The target is a SirA-like family protein from Photobacterium leiognathi.

Target sequence: MEILSLDLTTQRCPLALLLAKRACAKLLSEQQLELRISDSGARSDIPRYLLNHGYIIDTVVNDNTQLVMLVKKGHASTC

Starting antibody Fv: VH: QVQLVQSGAEVKKPGASVKVSCKASGYGFTISTINWVRQAPGQGLEWMGWIFVAGTFSNYAQKVQGRVTMTADTSTSTAYMDLRSLRSDDTAVYYCARYVEGYNGIVEYVWGQGTTVTVSS VL: DIVMTQTPLSLSVTPGQPASISCKSSQSLVDDDGDNELYWYLQKPGQPPQLLIYKASNRASGVPDRFSGSGSGTDFTLKISRVEAEDVGIYYCMQDFGAYPTFGQGTKVEIK

Structure prediction before any mutation:
Amino acid sequence: MEILSLDLTTQRCPLALLLAKRACAKLLSEQQLELRISDSGARSDIPRYLLNHGYIIDTVVNDNTQLVMLVKKGHASTC
Amino acid sequence: QVQLVQSGAEVKKPGASVKVSCKASGYGFTISTINWVRQAPGQGLEWMGWIFVAGTFSNYAQKVQGRVTMTADTSTSTAYMDLRSLRSDDTAVYYCARYVEGYNGIVEYVWGQGTTVTVSS
Amino acid sequence: DIVMTQTPLSLSVTPGQPASISCKSSQSLVDDDGDNELYWYLQKPGQPPQLLIYKASNRASGVPDRFSGSGSGTDFTLKISRVEAEDVGIYYCMQDFGAYPTFGQGTKVEIK
């Protein structure tokens, strides 16, 4: 399984969310994306968006400076 | 104002490699997706791959998979496309194109001037 | 790969008359947010492509209002309300849905 990375730690919402959306929409089923997020709004909004759209998230780091997640496509689901 | 300036024309023999540079000016390089698109003489546009500048996230067209590497250097705001094992049917104009979406919803999709690569025996 | 089919492939237009170009995709281009990931470009003679329309119906910065895009799902249209001499070139639709963007074959627009 190929692991790709995207560093969003210099971005705030809504730009951070827009980048995360675009990157995740371009994932192939055999790929995982490591997302690194710092902004408190983005740390709330991005996981919520991804879970609502059927992505699978595995949290690697969740401390007071950053959130690091591994994201992959899930089964096709609208809810 | 965003501009993309590409490296100059290249003439190569089959089996060689070419590395095309694409230097961005203006804001937004780190939030960019850089696409590479080529156009053979008298032909339409053919997408080759893209890279998210903010990471190691790239995908390549199946036709060039294994022969192409796309990279970006944020310190110089420059993207690169390295195409190896060149064949005569790689003769084309190669374009870089920068996608940026602002949070006002406006999309910018700016193209470089093109780099002519000629592969001849 | 998503196949993009443009019609017509060539169009000869009297100045001041309207023109219409169709683009059909082999699958829906509607993303998770309801946006159509369909883009229109003009490549004028000797120039790189330039963006005209993004996400099916939005004019890019600096694009005259005589250009309009419409459609959703798999069927899209670019309209030019009054063709001018500067509109000559090859028009391409492109899908940016998912991981593998693809282009239509192009439509050459000429002034007769």
């Amino acid at each position: 399984m190929e692991i790709l990375s995207l560093d969003l730690t210099t971005q705030r919402c809504p730009l951070a969310l827009l980048l995360a959306k675009r990157a995740c929409a371009k994932l192939l089923s055999e790929q995982q994306l490591e997302l690194r997020i710092s902004d408190s709004g983005a740390r709330s909004d991005i996981p919520r968006y991804l879970l609502n759209h059927g992505y699978i998230i595995d949290t690697v780091v969740n401390d007071n400076t950053q959130l690091v997640m591994l994201v992959k496509k899930g089964h096709a689901s609208t809810c | 104002q965003v501009q993309l300036v590409q490296s100059g024309a290249e003439v190569k023999k089959p089996g060689a490699s070419v590395k095309v540079s694409c230097k961005a000016s203006g804001y937004g390089f780190t939030i960019s997706t850089i696409n590479w698109v080529r156009q053979a003489p008298g032909q339409g546009l053919e997408w080759m791959g893209w890279i998210f500048v903010a990471g190691t996230f790239s995908n390549y067209a199946q036709k060039v998979q294994g022969r192409v590497t796309m990279t970006a250097d944020t310190s110089t705001s420059t993207a690169y496309m390295d195409l190896r094992s060149l064949r005569s049917d790689d003769t084309a104009v190669y374009y870089c194109a920068r996608y940026v979406e602002g949070y006002n919803g406006i999309v910018e999709y700016v193209w470089g001037q093109g780099t002519t690569v000629t592969v001849s025996s | 790969d998503i196949v993009m089919t443009q019609t017509p492939l060539s169009l000869s237009v009297t100045p001041g008359q309207p023109a219409s170009i169709s683009c059909k995709s082999s699958q829906s281009l509607v993303d998770d947010d309801g946006d159509n990931e369909l883009y229109w470009y003009l490549q004028k003679p000797g120039q790189p492509p330039q963006l005209l329309i993004y996400k099916a119906s939005n004019r890019a910065s600096g694009v005259p209002d005589r250009f309009s895009g419409s459609g959703s799902g798999t069927d899209f249209t670019l309209k030019i309300s009054r063709v001018e001499a500067e509109d000559v070139g090859i028009y391409y639709c492109m899908q940016d849905f998912g991981a593998y963007p693809t282009f239509g074959q192009g439509t050459k627009v000429e002034i007769k």

Every structure and effect we discuss comes from computation rather than experiment.

## Variant 1

We begin with HC I31W/T56L/Y99W and LC Y100I, numbering the heavy (HC) and light (LC) chains sequentially. Once these are introduced, predicted binding becomes far weaker than in the starting design, our template.

In the template, HC I31 rests against target Q11 and L19, HC T56 hydrogen-bonds to target S5 through backbone and side chain, HC Y99 meets target R22, and LC Y100 covers target L28. Leucine cannot make threonine's side-chain bonds, but without a reliable model of this complex, we cannot single out a cause.

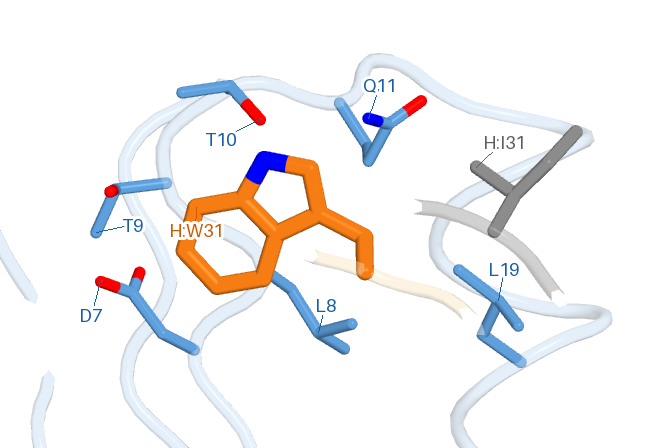
HC I31W laid onto the template's pose, with the old side chain gray, the new one orange, and target residues including Q11 and L19 blue. Each close-up shows one of several predicted models, with close polar atoms joined by dashes; only those that persist from model to model count as bonds in the text.

## Variant 2

Introduced into the template, HC F57M gives a lower predicted affinity. Methionine reaches the same largely hydrophobic target patch as phenylalanine: L4, A23, K26, L27 and L33. Elsewhere, HC E101 loses contact with target L18. Perhaps, in this setting, a flexible chain fills the patch less well than a ring.

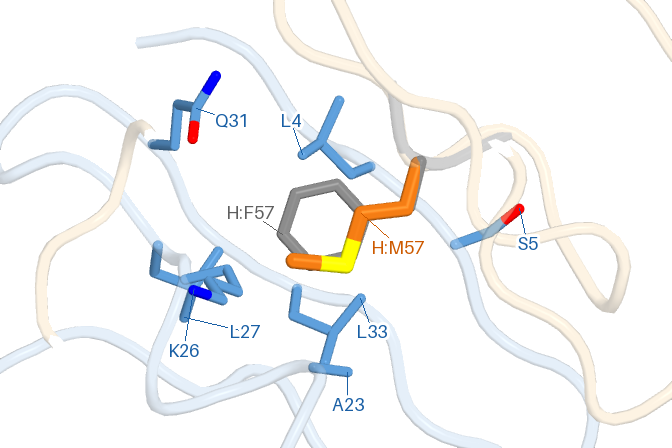
HC F57M among target L4, A23, K26, L27 and L33.

## Variant 3

Now take HC T33Y/F52Y/N59S with LC Y100L; the antibody is expected to bind far less readily. In the template, HC T33 and HC N59 hydrogen-bond to target R22 and Q31, respectively, while HC F52 lies against target L6, R22, A23 and K26. Two new tyrosines might crowd that region, although the variant's placement is too uncertain to tell.

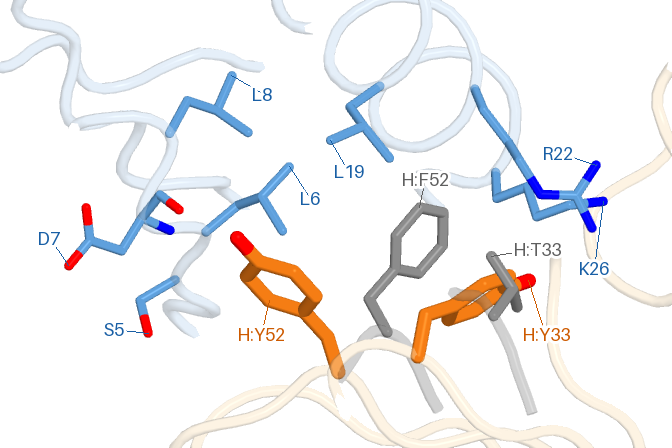
HC T33Y/F52Y overlaid on the template's pose, near target L6, R22 and K26.

## Variant 4

With HC Y99W alone, the antibody becomes a much weaker predicted binder. The original tyrosine leans on target R22, whereas tryptophan yields no dependable arrangement. Aromatic rings generally pair well with arginine, so this site seems to require something more specific.

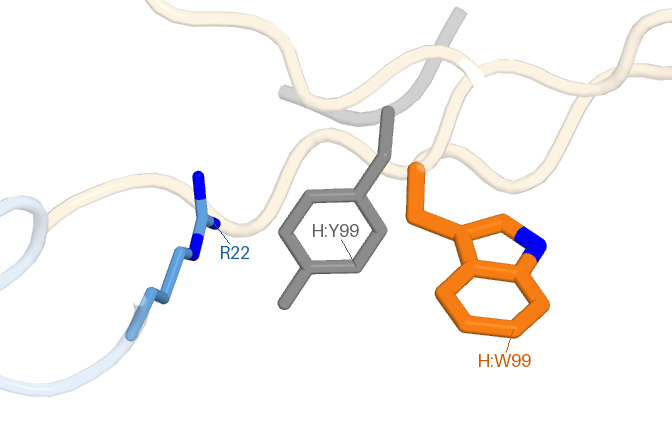
HC Y99W beside target R22.

## Variant 5

HC I31L/W50P/F57L/Y99M gives a severely compromised computed affinity. Three aromatic side chains disappear together: HC W50 from target K26, HC F57 from the hydrophobic patch, and HC Y99 from target R22. Proline may also distort the backbone, but we have no trustworthy structure to check.

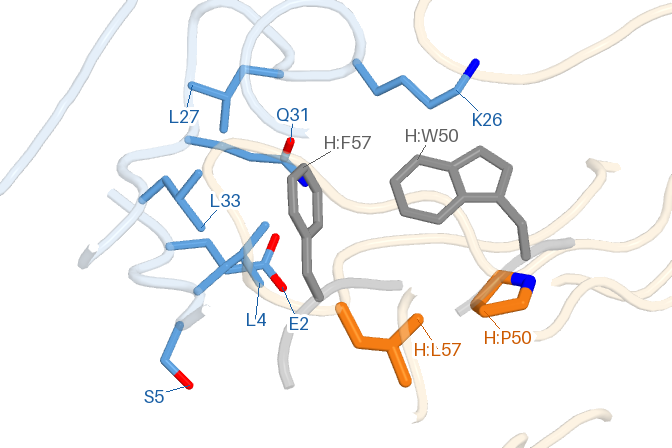
HC W50P/F57L superimposed on the template's pose, with target L4, K26, L27 and L33.

## Variant 6

Next come HC N59E/Y103L and LC G98I; the antibody is now predicted to bind much less readily. The template uses HC N59 to bond with target Q31, HC Y103 to cover target P14 and L15, and the LC G98 backbone to bond with target K26. Isoleucine might strain a loop shaped around glycine, though the new contacts remain unresolved.

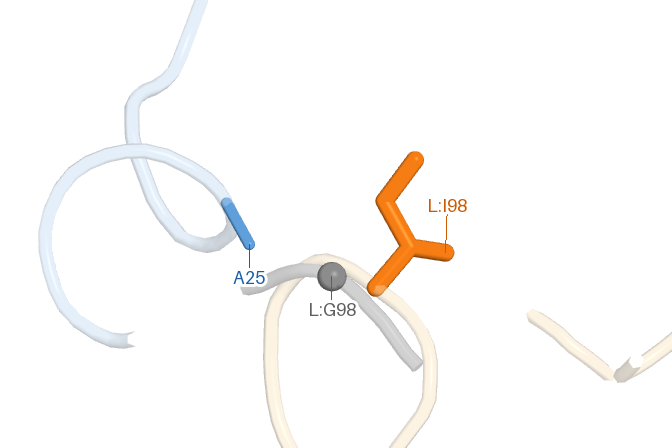
LC G98I laid onto the template's pose near target A25.

## Variant 7

Once HC Y99F is introduced, modelled binding becomes far weaker, and the complex cannot be placed with confidence. We have removed only a hydroxyl, which suggests that this group matters. The template shows the tyrosine simply lying against target R22, so its contacts do not explain such a large loss.

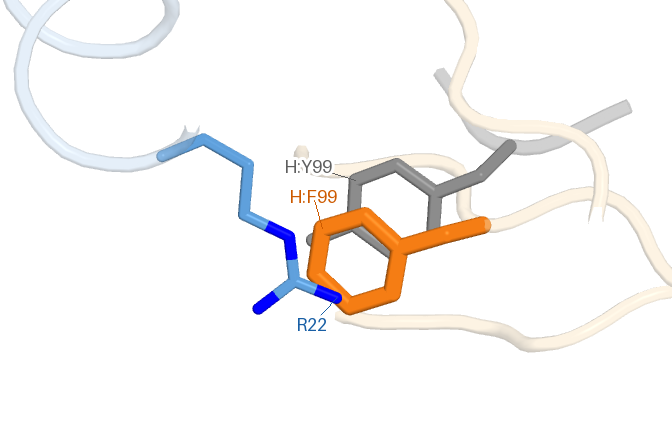
HC Y99F next to target R22.

## Variant 8

Introduced together, HC G28S/F57M/S58T/G102F reduce the predicted affinity. HC M57 retains the hydrophobic patch, but the others offer little: HC S28 has no lasting contact, HC T58 grazes target L4, and HC F102 only brushes target L18.

The LC D96 backbone gains a hydrogen bond to target K26, while contacts with target Q11, L18 and Q31 are lost elsewhere. Those losses may outweigh the gain.

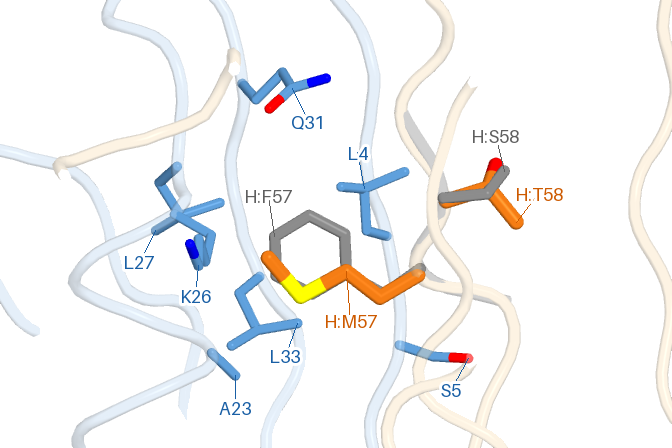
HC F57M/S58T near target L4, K26, L27 and Q31.

## Variant 9

Consider HC Y99L; the antibody is expected to bind far less readily. The ring that met target R22 is gone, and no convincing complex emerges. Tryptophan, phenylalanine and leucine all lack tyrosine's hydroxyl, so a need for that precisely placed group would fit all three results.

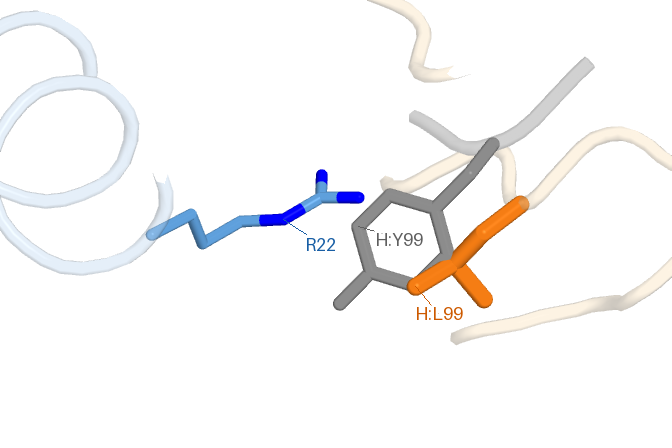
HC Y99L with target R22.

## Variant 10

Once HC W50R is introduced, the antibody becomes a tighter predicted binder and our new template. Arginine lies against target K26 as tryptophan did, but brings two positive charges close together. LC K55 likewise approaches target R22.

Meanwhile, the LC D96 backbone gains a hydrogen bond to target K26, and HC A54 takes over from HC F52 against target L6. HC T33 loses its bond to target R22, and HC I31 leaves target Q11. These mixed changes do not clearly explain the improvement.

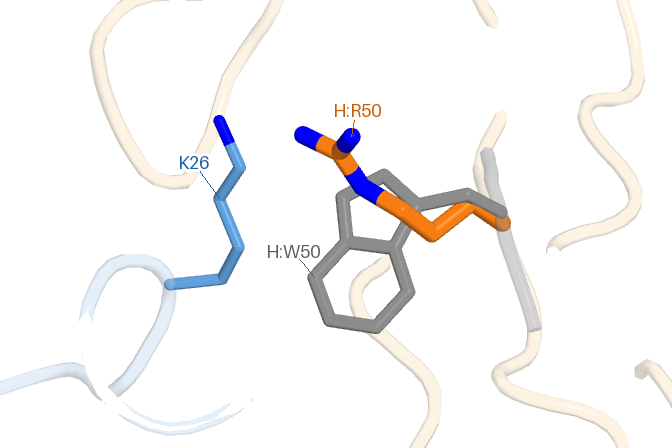
HC W50R beside target K26.

## Variant 11

In this template, HC G55Y/Y103F with LC G98T gives a sharply reduced computed affinity. Beforehand, HC G55 skims target S5 and L6, HC Y103 contacts target P14, and the LC G98 backbone bonds to target K26. Replacing the glycines may cost space or backbone freedom, but no reliable structure confirms this.

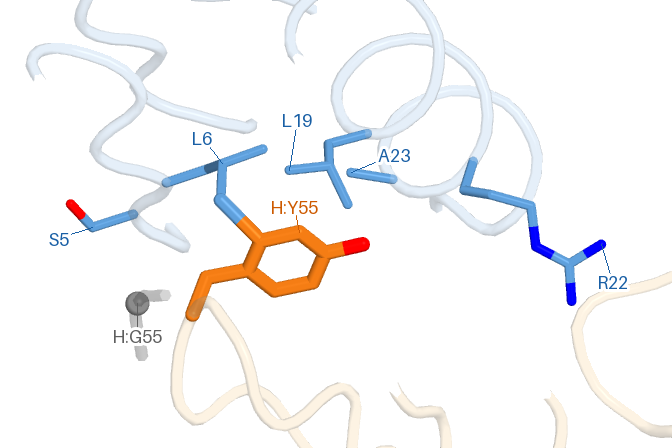
HC G55Y with target S5, L6, L19, R22 and A23.

## Variant 12

Now add HC A54L/F57M/S58T; the antibody is predicted to bind more readily, and all three substitutions join the template. HC L54 keeps alanine's backbone bond to target D7, while its packing shifts from target L6 to Q11. HC M57 holds the hydrophobic patch and adds a backbone bond to target S5. HC T58 makes only glancing contacts.

Elsewhere, HC N59 bonds to the backbone of target K26, and LC K55 no longer sits near target R22. Better pairing with the target's strand may explain the gain. Remember that HC F57M alone lowered predicted affinity, so context seems to matter, and no single substitution earns the credit.

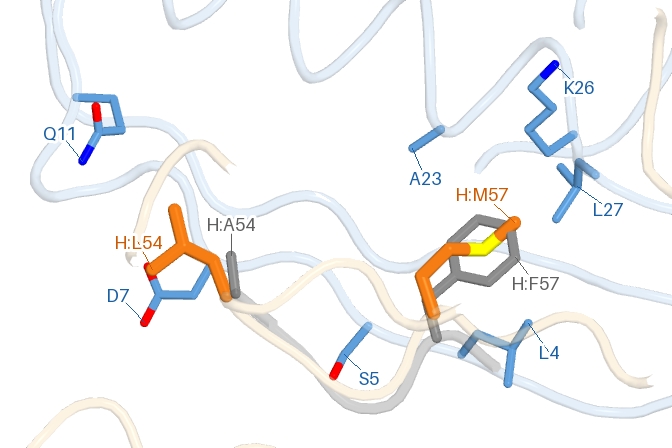
HC A54L/F57M alongside target S5, D7, Q11 and K26.

## Variant 13

With HC F52S/L54V/T58H, modelled binding becomes far weaker. Serine removes the ring that covered target R22, A23 and K26, valine shortens the side chain reaching target Q11, and histidine enlarges a peripheral residue. Lost packing is a plausible cause, although the variant's geometry is uncertain.

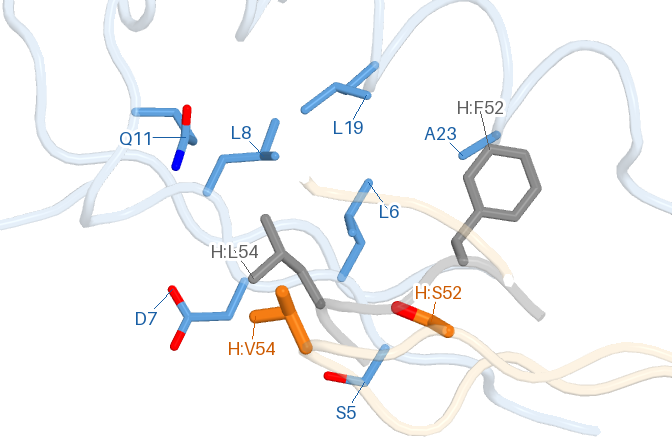
HC F52S/L54V near target D7, Q11, L19 and A23.

## Variant 14

Introduced alone, HC N59T compromises the predicted affinity. Asparagine hydrogen-bonds to the backbone of target K26, whereas threonine makes no consistent contact. Both are polar, but threonine is probably too short to reach.

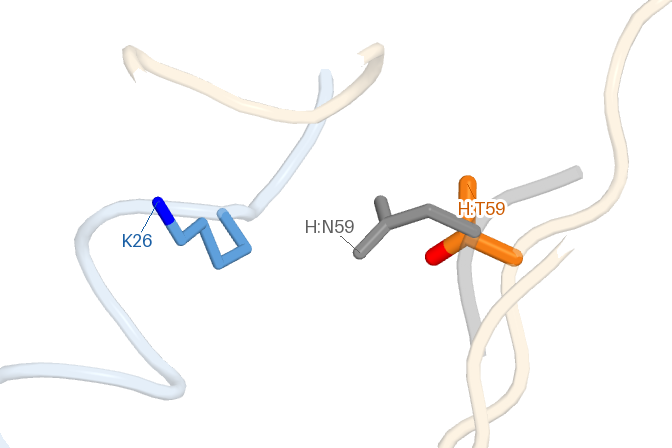
HC N59T near target K26.

## Variant 15

Take HC I31S/T33E with LC E37Q/P101S; the antibody is now expected to bind more readily, and all four are kept. HC T33 had no stable contact in the template, but HC E33 lies against target R22 and forms a salt bridge. HC Y99 gains a hydrogen bond to the same arginine.

HC S31 contacts target L15 where isoleucine met target L19, LC Q37 just brushes target R22, and LC S101 stays out of contact. Better accommodation of the arginine is a likely explanation, though no variant isolates it.

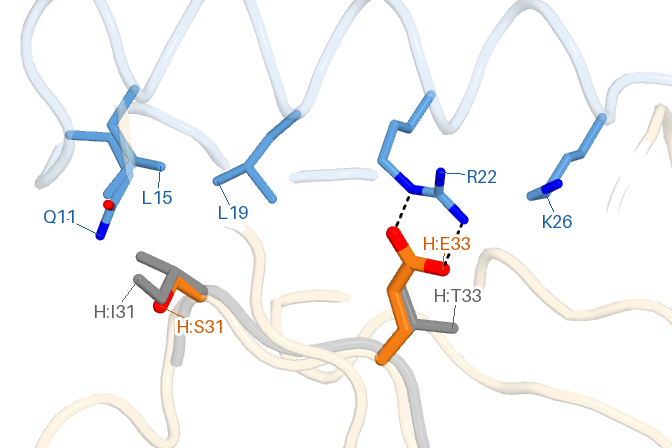
HC I31S/T33E with target L15, L19 and R22.

## What the target wants

Variant 15 is the best design overall, with far stronger predicted binding than the start. It carries HC I31S/T33E/W50R/A54L/F57M/S58T and LC E37Q/P101S.

Final sequence: VH: QVQLVQSGAEVKKPGASVKVSCKASGYGFTSSEINWVRQAPGQGLEWMGRIFVLGTMTNYAQKVQGRVTMTADTSTSTAYMDLRSLRSDDTAVYYCARYVEGYNGIVEYVWGQGTTVTVSS VL: DIVMTQTPLSLSVTPGQPASISCKSSQSLVDDDGDNQLYWYLQKPGQPPQLLIYKASNRASGVPDRFSGSGSGTDFTLKISRVEAEDVGIYYCMQDFGAYSTFGQGTKVEIK

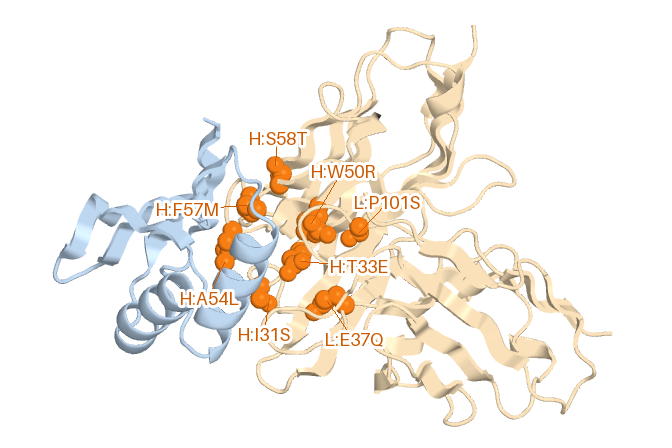
The final complex, with the target pale blue, the binder pale orange, and side chains that differ from the start as orange spheres.

The predictions favor acidic side chains facing the target's basic helix: HC E33 at target R22, LC D96 at target R22 and K26, and LC D33 at target K21. Charge is not the whole story, since arginine is preferred to tryptophan at HC 50.

They also favor backbone pairing from HC 54, 56 and 57 to target S5 and D7, hydrophobic packing from HC F52 and HC M57, asparagine's reach at HC 59, and especially tyrosine at HC 99. They argue against replacing that tyrosine or shortening HC N59. More tentatively, because those substitutions came in groups, they discourage removing the HC F52 ring or enlarging HC G55 and LC G98.